# Mutations in an antibody Fv directed at a Haloferax cupin

The target is a cupin from Haloferax, and the sequence used may represent one domain of the protein. The site is a largely acidic surface of strands and loops, with a few basic and hydrophobic side chains. The binder is an antibody Fv of 226 residues.

Target sequence: MSDSRPEPVVKRGGDIDYEAVGAAEGMSKGVLVSDADGAPNFAIRRFVLDAGASVPKHTNEVEHEQHVLSGRYVVGIEDEEYEVEAGDSIFIPAGTVHWYRNESSEEGSFLCAVPNGDDTIQVVDDE

Starting Fv: VH: QVQLKQSGPGLVQPGGSLSITCTVSGFSLTIYGVHWVRQSPGKGLEWLGVILSKGKEKYNTPFTSRLSINKDNSKSQVFFKMNSLQSNDTAIYYCAREESGVPGELYYWGQGTLVTVSA VL: DIQMTQSPVILSVSPGERVSFSCRASQSVGRSLHWYQQRTNGSPRLLIKYATTLLSGIPSRFSGSGSGTDFTLSINSVESEDIADYYCQQSRMGLSTFGAGTKLELK

This is the structural model for those sequences.
């Protein structure tokens, strides 16, 4: 193979499709760059938390690295609660129980980097 | 169905200790926190504390020195113990569960335990 | 510490009237404010969560509004079954404070 480097890509913010996160109230997800664009190691997503948004306790099989872009909201990690705001960064290890609540009247948002792999949300309940 | 059943009632002498067991069913204590709230004629509802799913305890500031909350996940029981009771601790004591497993609003309530502190 | 002030202490109204309950926080609690009803000899019953969200099974005559420090519970047409005490609760950062309550009675 003479050249196997993936092609560079620039995706415009206005062209990102956002989807509601089914396990949550008031959270949506936009995939910014991922393996679908040829990125081989990890994806970057942007999440939006509407005012009053709630995301139940859940786990993921992969770690999440997050950076808050806007707003002020609460992140629960295990039994600890953290109020976060724009500029803060968060590390959530794989398998760690966490949740979100936007208790403010304004939208919040964060970037989330994850390794390629299964990023399925596993809601923690008594089922 | 979710249920919280409380032991009781209690008659406590001044300076004595109060113990209440909240036995839960229909949910796991490893997922949901259990809160304690009391109600007295002079103060209405008063939040006392919580034991969270991983066992972290939080207490309302006035009670930190005399209140402890513990649990046994395998028995589905939460244990409330308060020391040094006085007459103004006469109240109905409730255990309650969070609606969603996230601390906040309290949807499921025990039946209440009347505790009387009398001289 | 966040203090919650409810007013008035007692509301006396005729059936069919609109009534409003006031709850004020000593500092902003955002939308982390909940309303409870408690009838005589009953446990508290959650009516409204996060200032405005009506719980399933609660009659639509109940509504909530406000954010920050000033909150209102309203009943647009009071019925006899609404005779109860009403409490607000703030829950910011996992710590709770209740107001002292407002008693609703019929004239």
């Amino acid at each position: 193979m003479s050249d196997s480097r993936p092609e560079p890509v620039v995706k415009r913010g206005g062209d990102i499709d956002y989807e509601a996160v089914g396990a949550a109230e008031g959270m949506s997800k936009g995939v910014l760059v991922s393996d679908a664009d040829g990125a081989p190691n990890f994806a970057i997503r942007r999440f939006v938390l509407d005012a009053g948004a709630s995301v139940p306790k859940h786990t993921n099989e992969v770690e999440h690295e997050q950076h808050v872009l806007s707003g002020r909201y609460v992140v629960g990690i295990e039994d600890e609660e953290y109020e976060v705001e724009a500029g803060d960064s968060i590390f959530i290890p794989a398998g760690t129980v966490h949740w979100y609540r936007n208790e403010s009247s304004e939208e919040g948002s964060f970037l989330c980097a994850v390794p390629n792999g299964d990023d399925t949300i596993q809601v923690v309940d008594d089922e | 169905q979710v249920q919280l059943k409380q032991s009781g009632p209690g008659l406590v002498q001044p300076g004595g200790s109060l113990s209440i067991t909240c036995t839960v069913s229909g949910f796991s204590l490893t997922i949901y926190g259990v809160h304690w709230v009391r109600q007295s004629p002079g103060k209405g509802l008063e939040w006392l504390g919580v034991i969270l799913s991983k066992g972290k305890e939080k207490y309302n500031t006035p009670f930190t020195s005399r209140l402890s909350i513990n649990k046994d996940n395998s028995k589905s029981q939460v244990f409330f113990k308060m020391n040094s009771l006085q007459s103004n601790d006469t109240a109905i004591y409730y255990c309650a569960r969070e609606e969603s497993g996230v601390p906040g609003e309290l949807y499921y309530w025990g039946q209440g335990t009347l505790v009387t502190v009398s001289a | 510490d966040i203090q919650m002030t409810q007013s008035p202490v007692i509301l006396s109204v005729s059936p069919g009237e609109r009534v409003s309950f006031s709850c004020r926080a000593s500092q902003s609690v955002g939308r982390s404010l909940h309303w409870y009803q408690q009838r005589t000899n009953g446990s508290p019953r959650l009516l409204i969560k996060y200032a405005t969200t009506l719980l399933s099974g609660i009659p639509s005559r109940f509504s909530g509004s406000g954010s920050g420090t000033d909150f209102t519970l309203s009943i647009n047409s009071v019925e006899s079954e609404d005779i109860a005490d009403y409490y607000c609760q703030q829950s910011r950062m996992g710590l709770s404070t209740f107001g002292a309550g407002t008693k609703l009675e019929l004239k």

All structures and outcomes here come from computational prediction, and real binding may differ. Numbering is sequential along each chain, without an antibody numbering scheme. Binder residues are marked heavy or light, and all others belong to the target.

At the start, CDR-H2 sits against target Glu78 to Glu81, while CDR-H1 and CDR-H3 reach Lys57, Trp99 and the C-terminal tail. The light chain meets Glu81 to Glu83, Arg101 and Glu103. Each mutant is built on and compared with the baseline, the best design so far.

## Heavy Lys58Leu + light Ser91His + light Gly94Asn

This mutant is predicted to bind far worse. Target Glu81 loses both its salt bridge with heavy Lys58 and its hydrogen bond to the backbone of light Gly94, and light His91 finds no stable partner. The pose shifts, and three heavy-chain hydrogen bonds elsewhere disappear. Weaker anchoring at Glu81 is a plausible cause, although no mutation is isolated.

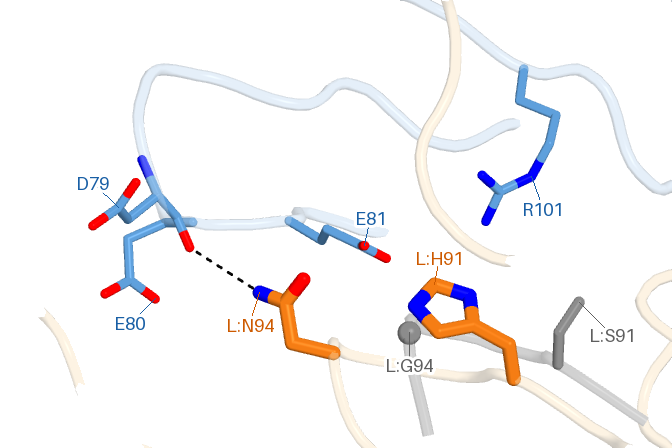
Light Gly94Asn and Ser91His near target Asp79, Glu80, Glu81 and Arg101, with old side chains in gray, new ones in orange and the target in blue. Each close-up shows one of several predicted models, with close polar atoms joined by dashes; some don't hold up in repeat predictions, and the text doesn't count them.

## Heavy Ser53Gln + heavy Lys58Ser + heavy Ser100Lys

The combination ranks far worse and yields no reliable pose. In the baseline, heavy Ser53 hydrogen-bonds to target Lys57 and Asp79, in a space that glutamine may overfill. The salt bridge from heavy Lys58 to Glu81 is also removed, and heavy Lys100 puts a positive charge near Arg101. Any of these could contribute.

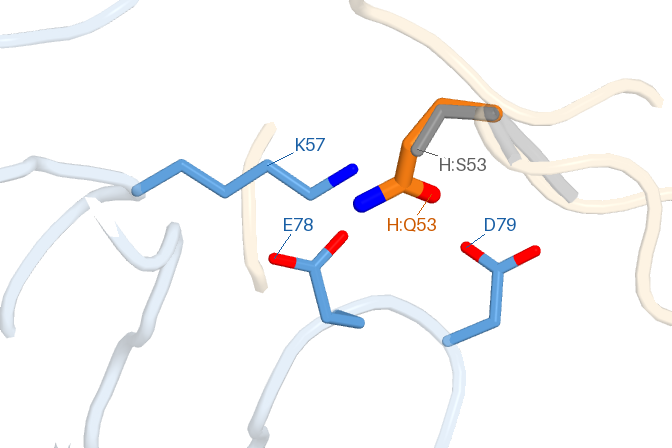
Heavy Ser53Gln, overlaid on the earlier pose, with target Lys57, Glu78 and Asp79.

## Heavy Lys56His

Predicted binding is far worse with this single mutation. Histidine keeps the backbone hydrogen bond and packing with target Asp79 but loses the salt bridge and packing with Glu80. Heavy Pro103 also leaves Trp99. A shorter, mostly neutral side chain appears unable to replace lysine against this acidic stretch.

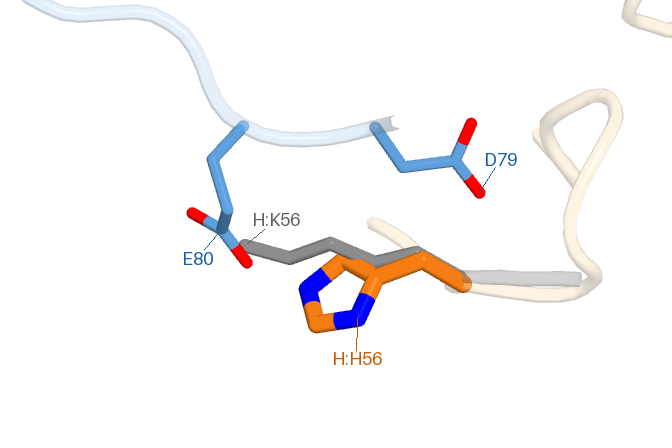
Heavy Lys56His beside target Asp79 and Glu80.

## Light Gly94Asp

This mutant ranks far worse, and its placement on the target is uncertain. Light Gly94 in CDR-L3 binds target Glu81 through its backbone. As with the earlier asparagine, a side chain may crowd that close approach, and aspartate could add repulsion from Asp79 and Glu81.

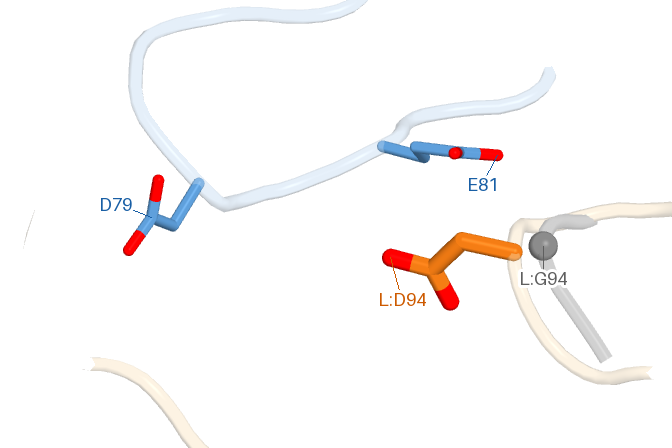
Light Gly94Asp with target Asp79 and Glu81.

## Light Gly30Asp

The mutant is predicted to bind better and becomes the baseline. The CDR-L1 glycine only grazes target Glu103, whereas aspartate forms a salt bridge with Arg72 and packs against Glu103 and Ser104. These gains apparently outweigh the nearby negative charge of Glu83.

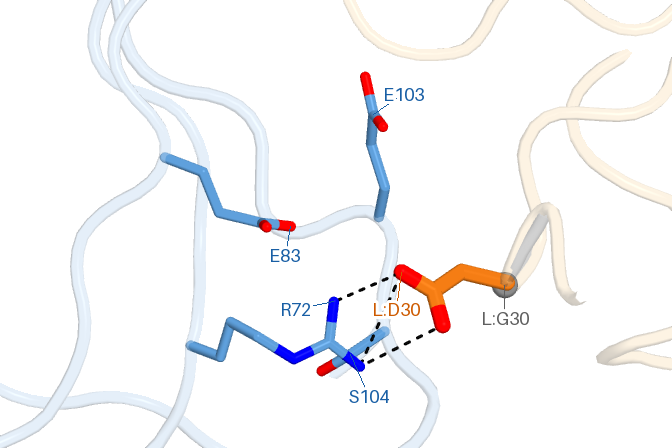
Light Gly30Asp among target Arg72, Glu83, Glu103 and Ser104.

## Heavy Ile31Glu + heavy Leu52Tyr + light Arg31Ser

Together these mutations rank far worse, with no dependable pose. Heavy Ile31 normally lies against target Val124, Asp125 and Asp126, where glutamate would trade hydrophobic packing for likely repulsion. Heavy Leu52 rests on Asp79, and light Arg31 pairs with the Glu103 backbone. This mutant alone cannot separate the three effects.

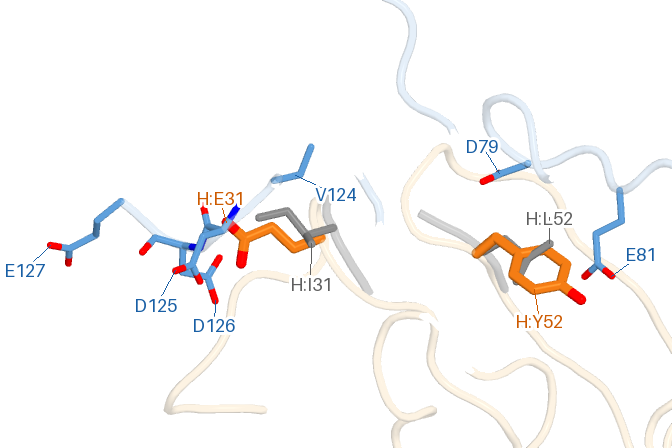
Heavy Ile31Glu and Leu52Tyr, overlaid on the earlier pose, with target Asp79, Glu81 and Val124 to Glu127.

## Heavy Ile31Glu + heavy Val102Phe + light Leu55Val

Binding is predicted to be far worse, and the complex is poorly defined. Heavy Val102 packs against target Trp99 and Arg101, where phenylalanine may be too bulky, while light Leu55 has no stable target contact. The recurrence of heavy Ile31Glu casts suspicion on an acid beside the acidic tail, without proving it responsible.

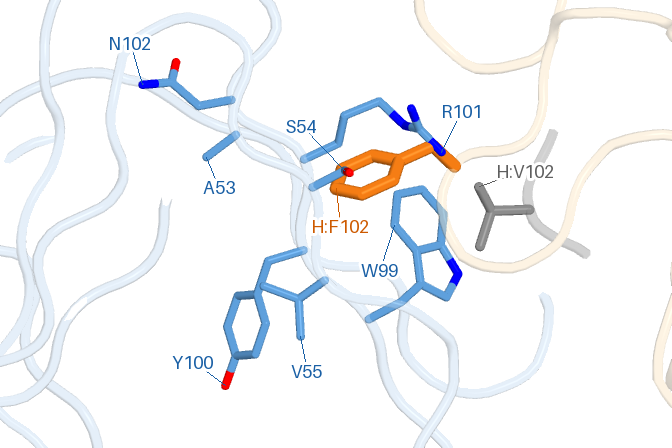
Heavy Val102Phe, overlaid on the earlier pose, near target Ser54, Trp99 and Arg101.

## Heavy Lys54His + heavy Gly101Trp + light Asp30His

The mutant ranks far worse and has no convincing pose. It removes the side chains behind two salt bridges, heavy Lys54 to target Glu78 and light Asp30 to Arg72. It also puts a large ring where the backbone of heavy Gly101 binds Lys57. Lost charge pairing and crowding are both possible causes.

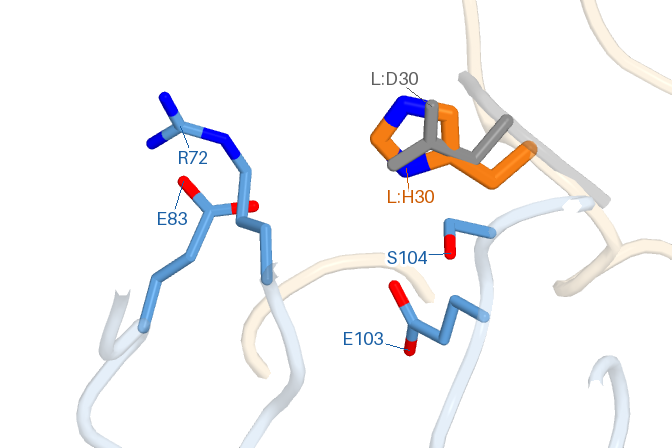
Light Asp30His with target Arg72, Glu83, Glu103 and Ser104.

## Heavy Leu52Ile + heavy Pro103Thr + light Ser32Ala

These modest substitutions are predicted to bind far worse, leaving the pose unresolved. Alanine lacks the hydroxyl that light Ser32 offers target Glu103, and threonine replaces the heavy Pro103 ring that rests on Trp99. Heavy Ile52 changes the shape presented to Asp79. Their individual costs are unknown.

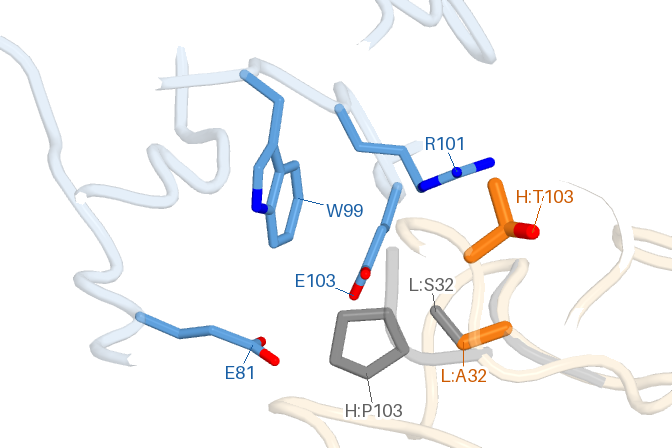
Heavy Pro103Thr and light Ser32Ala, overlaid on the earlier pose, with target Glu81, Trp99, Arg101 and Glu103.

## Light Arg31Ser

Alone, this mutation ranks better and is carried forward. Serine keeps the backbone-to-backbone hydrogen bond with target Glu103 and, in place of arginine's packing, bonds its hydroxyl to the same backbone. A short polar group seems to suit this loop. The earlier triple containing this mutation therefore probably suffers from its heavy-chain changes.

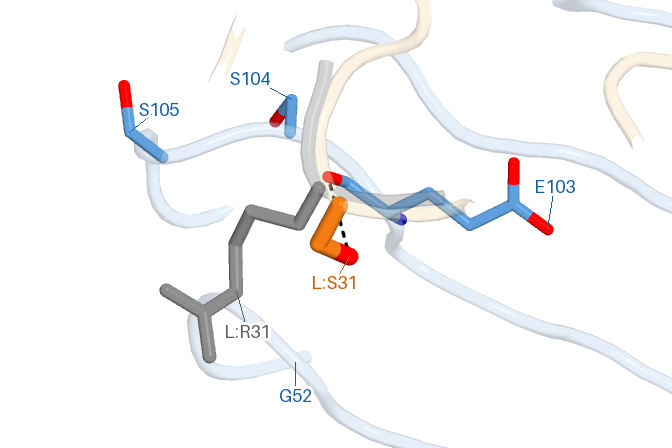
Light Arg31Ser beside target Gly52, Glu103, Ser104 and Ser105.

## Heavy Val102Pro

The prediction is for far worse binding. Proline keeps the contact with target Trp99 and adds Arg101, while heavy Arg97 and Glu98 gain salt bridges with Asp126 and Lys57, respectively. However, heavy Ser53 and Gly101 lose their hydrogen bonds to Lys57, and heavy Ile31 leaves Asp125. Proline may reshape CDR-H3 unfavorably in this background, though the mixed contact changes do not explain the size of the drop.

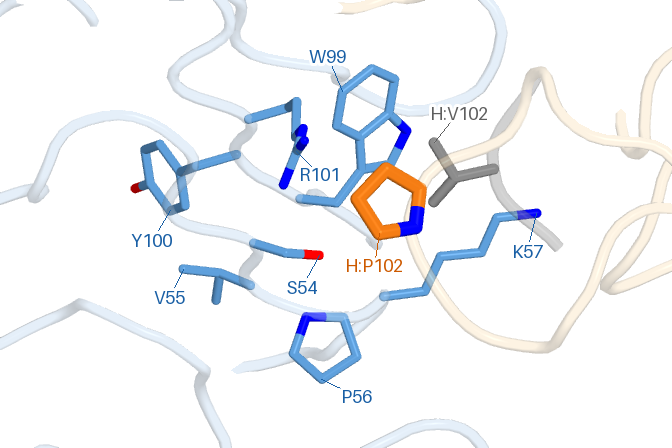
Heavy Val102Pro with target Ser54, Lys57, Trp99 and Arg101.

## Heavy Leu52Tyr + heavy Ser53Asn + heavy Lys54Asp

This CDR-H2 mutant ranks far worse and cannot be placed reliably. All three original residues contact target Asp79, and heavy Ser53 also binds Lys57. Heavy Asp54 would face the like charges of Glu78 and Asp79, and the two larger neighbors may disturb the fit.

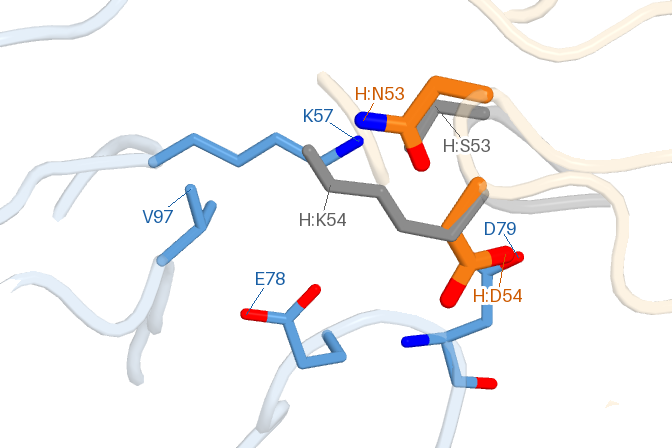
Heavy Lys54Asp and Ser53Asn, overlaid on the earlier pose, with target Lys57, Glu78 and Asp79.

## Heavy Gly101Ser

The mutant is predicted to bind far worse. Glycine's backbone hydrogen bond to target Lys57 gives way to marginal contact with Pro56 and Lys57, and light Tyr50 loses its hydrogen bond to Arg101. Together with the earlier tryptophan mutant, this suggests that the loop needs glycine's small size or backbone flexibility.

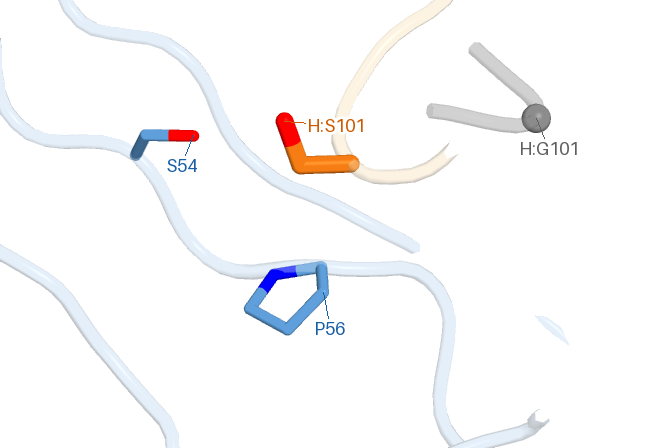
Heavy Gly101Ser near target Ser54 and Pro56, with the old binder overlaid on the new pose.

## Heavy Leu52Lys

This mutant ranks worse. Lysine retains the packing on target Asp79 and adds a salt bridge with Glu81, but heavy Ser53 and Gly101 lose their hydrogen bonds to Lys57, and heavy Ile31 loses contact with Asp125. In this background, the new charge pair apparently fails to offset those losses.

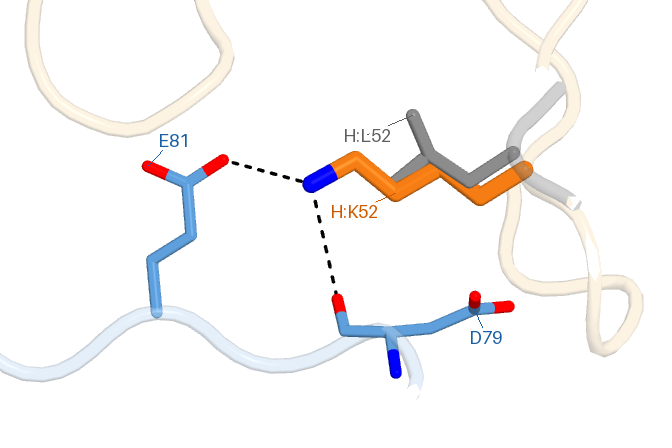
Heavy Leu52Lys with target Asp79 and Glu81.

## Heavy Glu99Thr

The mutant ranks about level with the baseline, which is retained. Neither side chain makes a lasting target contact, consistent with a CDR-H3 position that contributes little directly.

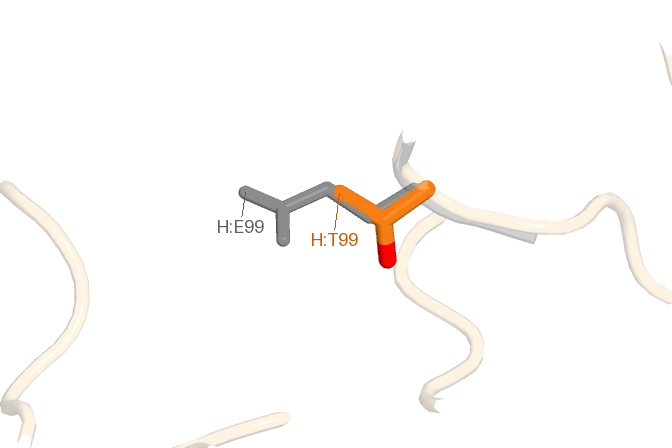
Heavy Glu99Thr, with no target residue close enough to show.

## Heavy Tyr32Asp + heavy Leu52Lys + heavy Val102Pro

This combination is predicted to bind better and becomes the baseline, although two of its mutations rank lower on their own. Heavy Tyr32 only brushes target Asp126, whereas aspartate forms a salt bridge with Lys57. Heavy Lys52 pairs with Glu81, and heavy Pro102 extends the packing on Trp99 to Ser54 and Arg101.

Target Lys57 again loses its hydrogen bonds from heavy Ser53 and Gly101, but it also gains a salt bridge with heavy Glu98 and a backbone pairing with heavy Ser100. This rebuilt network may make the other changes worthwhile. Heavy Tyr32Asp is never tested alone, so the credit belongs to the combination.

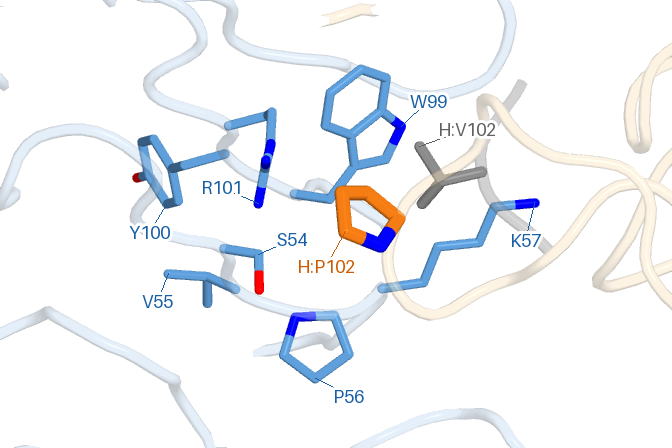
Heavy Val102Pro with target Ser54, Pro56, Lys57, Trp99 and Arg101.

## Resulting design

The best design overall carries heavy Tyr32Asp + heavy Leu52Lys + heavy Val102Pro + light Gly30Asp + light Arg31Ser. It ranks far better than the start, and its interface is predicted with confidence.

Final Fv: VH: QVQLKQSGPGLVQPGGSLSITCTVSGFSLTIDGVHWVRQSPGKGLEWLGVIKSKGKEKYNTPFTSRLSINKDNSKSQVFFKMNSLQSNDTAIYYCAREESGPPGELYYWGQGTLVTVSA VL: DIQMTQSPVILSVSPGERVSFSCRASQSVDSSLHWYQQRTNGSPRLLIKYATTLLSGIPSRFSGSGSGTDFTLSINSVESEDIADYYCQQSRMGLSTFGAGTKLELK

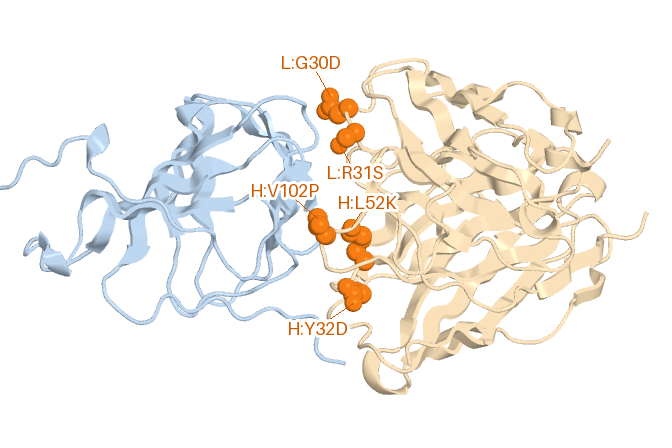
The final complex, with the target in pale blue, the binder in pale orange and side chains that differ from the start as orange spheres.

## What the predictions favor

The predictions favor charges matched to the local surface. The acidic stretch from target Glu78 to Glu81 suits a lysine-rich CDR-H2, with the clearest support for heavy Lys56. Heavy Ser53 and the loop backbone hold Asp79. The basic residues take acidic partners: light Asp30 for Arg72, and heavy Asp32 and Glu98 for Lys57.

Target Glu103 suits the small hydroxyl side chains of light Ser31 and Ser32, and light Arg92 pairs with both Glu83 and Glu103. Nonpolar packing comes from heavy Pro102 and Pro103 at Trp99, heavy Ile31 at Val124, and light Met93 at Val74 and Tyr82.

The predictions disfavor replacing light Gly94 or heavy Gly101 and, less certainly, placing acids at heavy positions 31 and 54 or removing heavy Lys58. Heavy Lys52 and Pro102 are favored only in combination with heavy Asp32, a setting in which target Lys57 gains new partners for those it loses.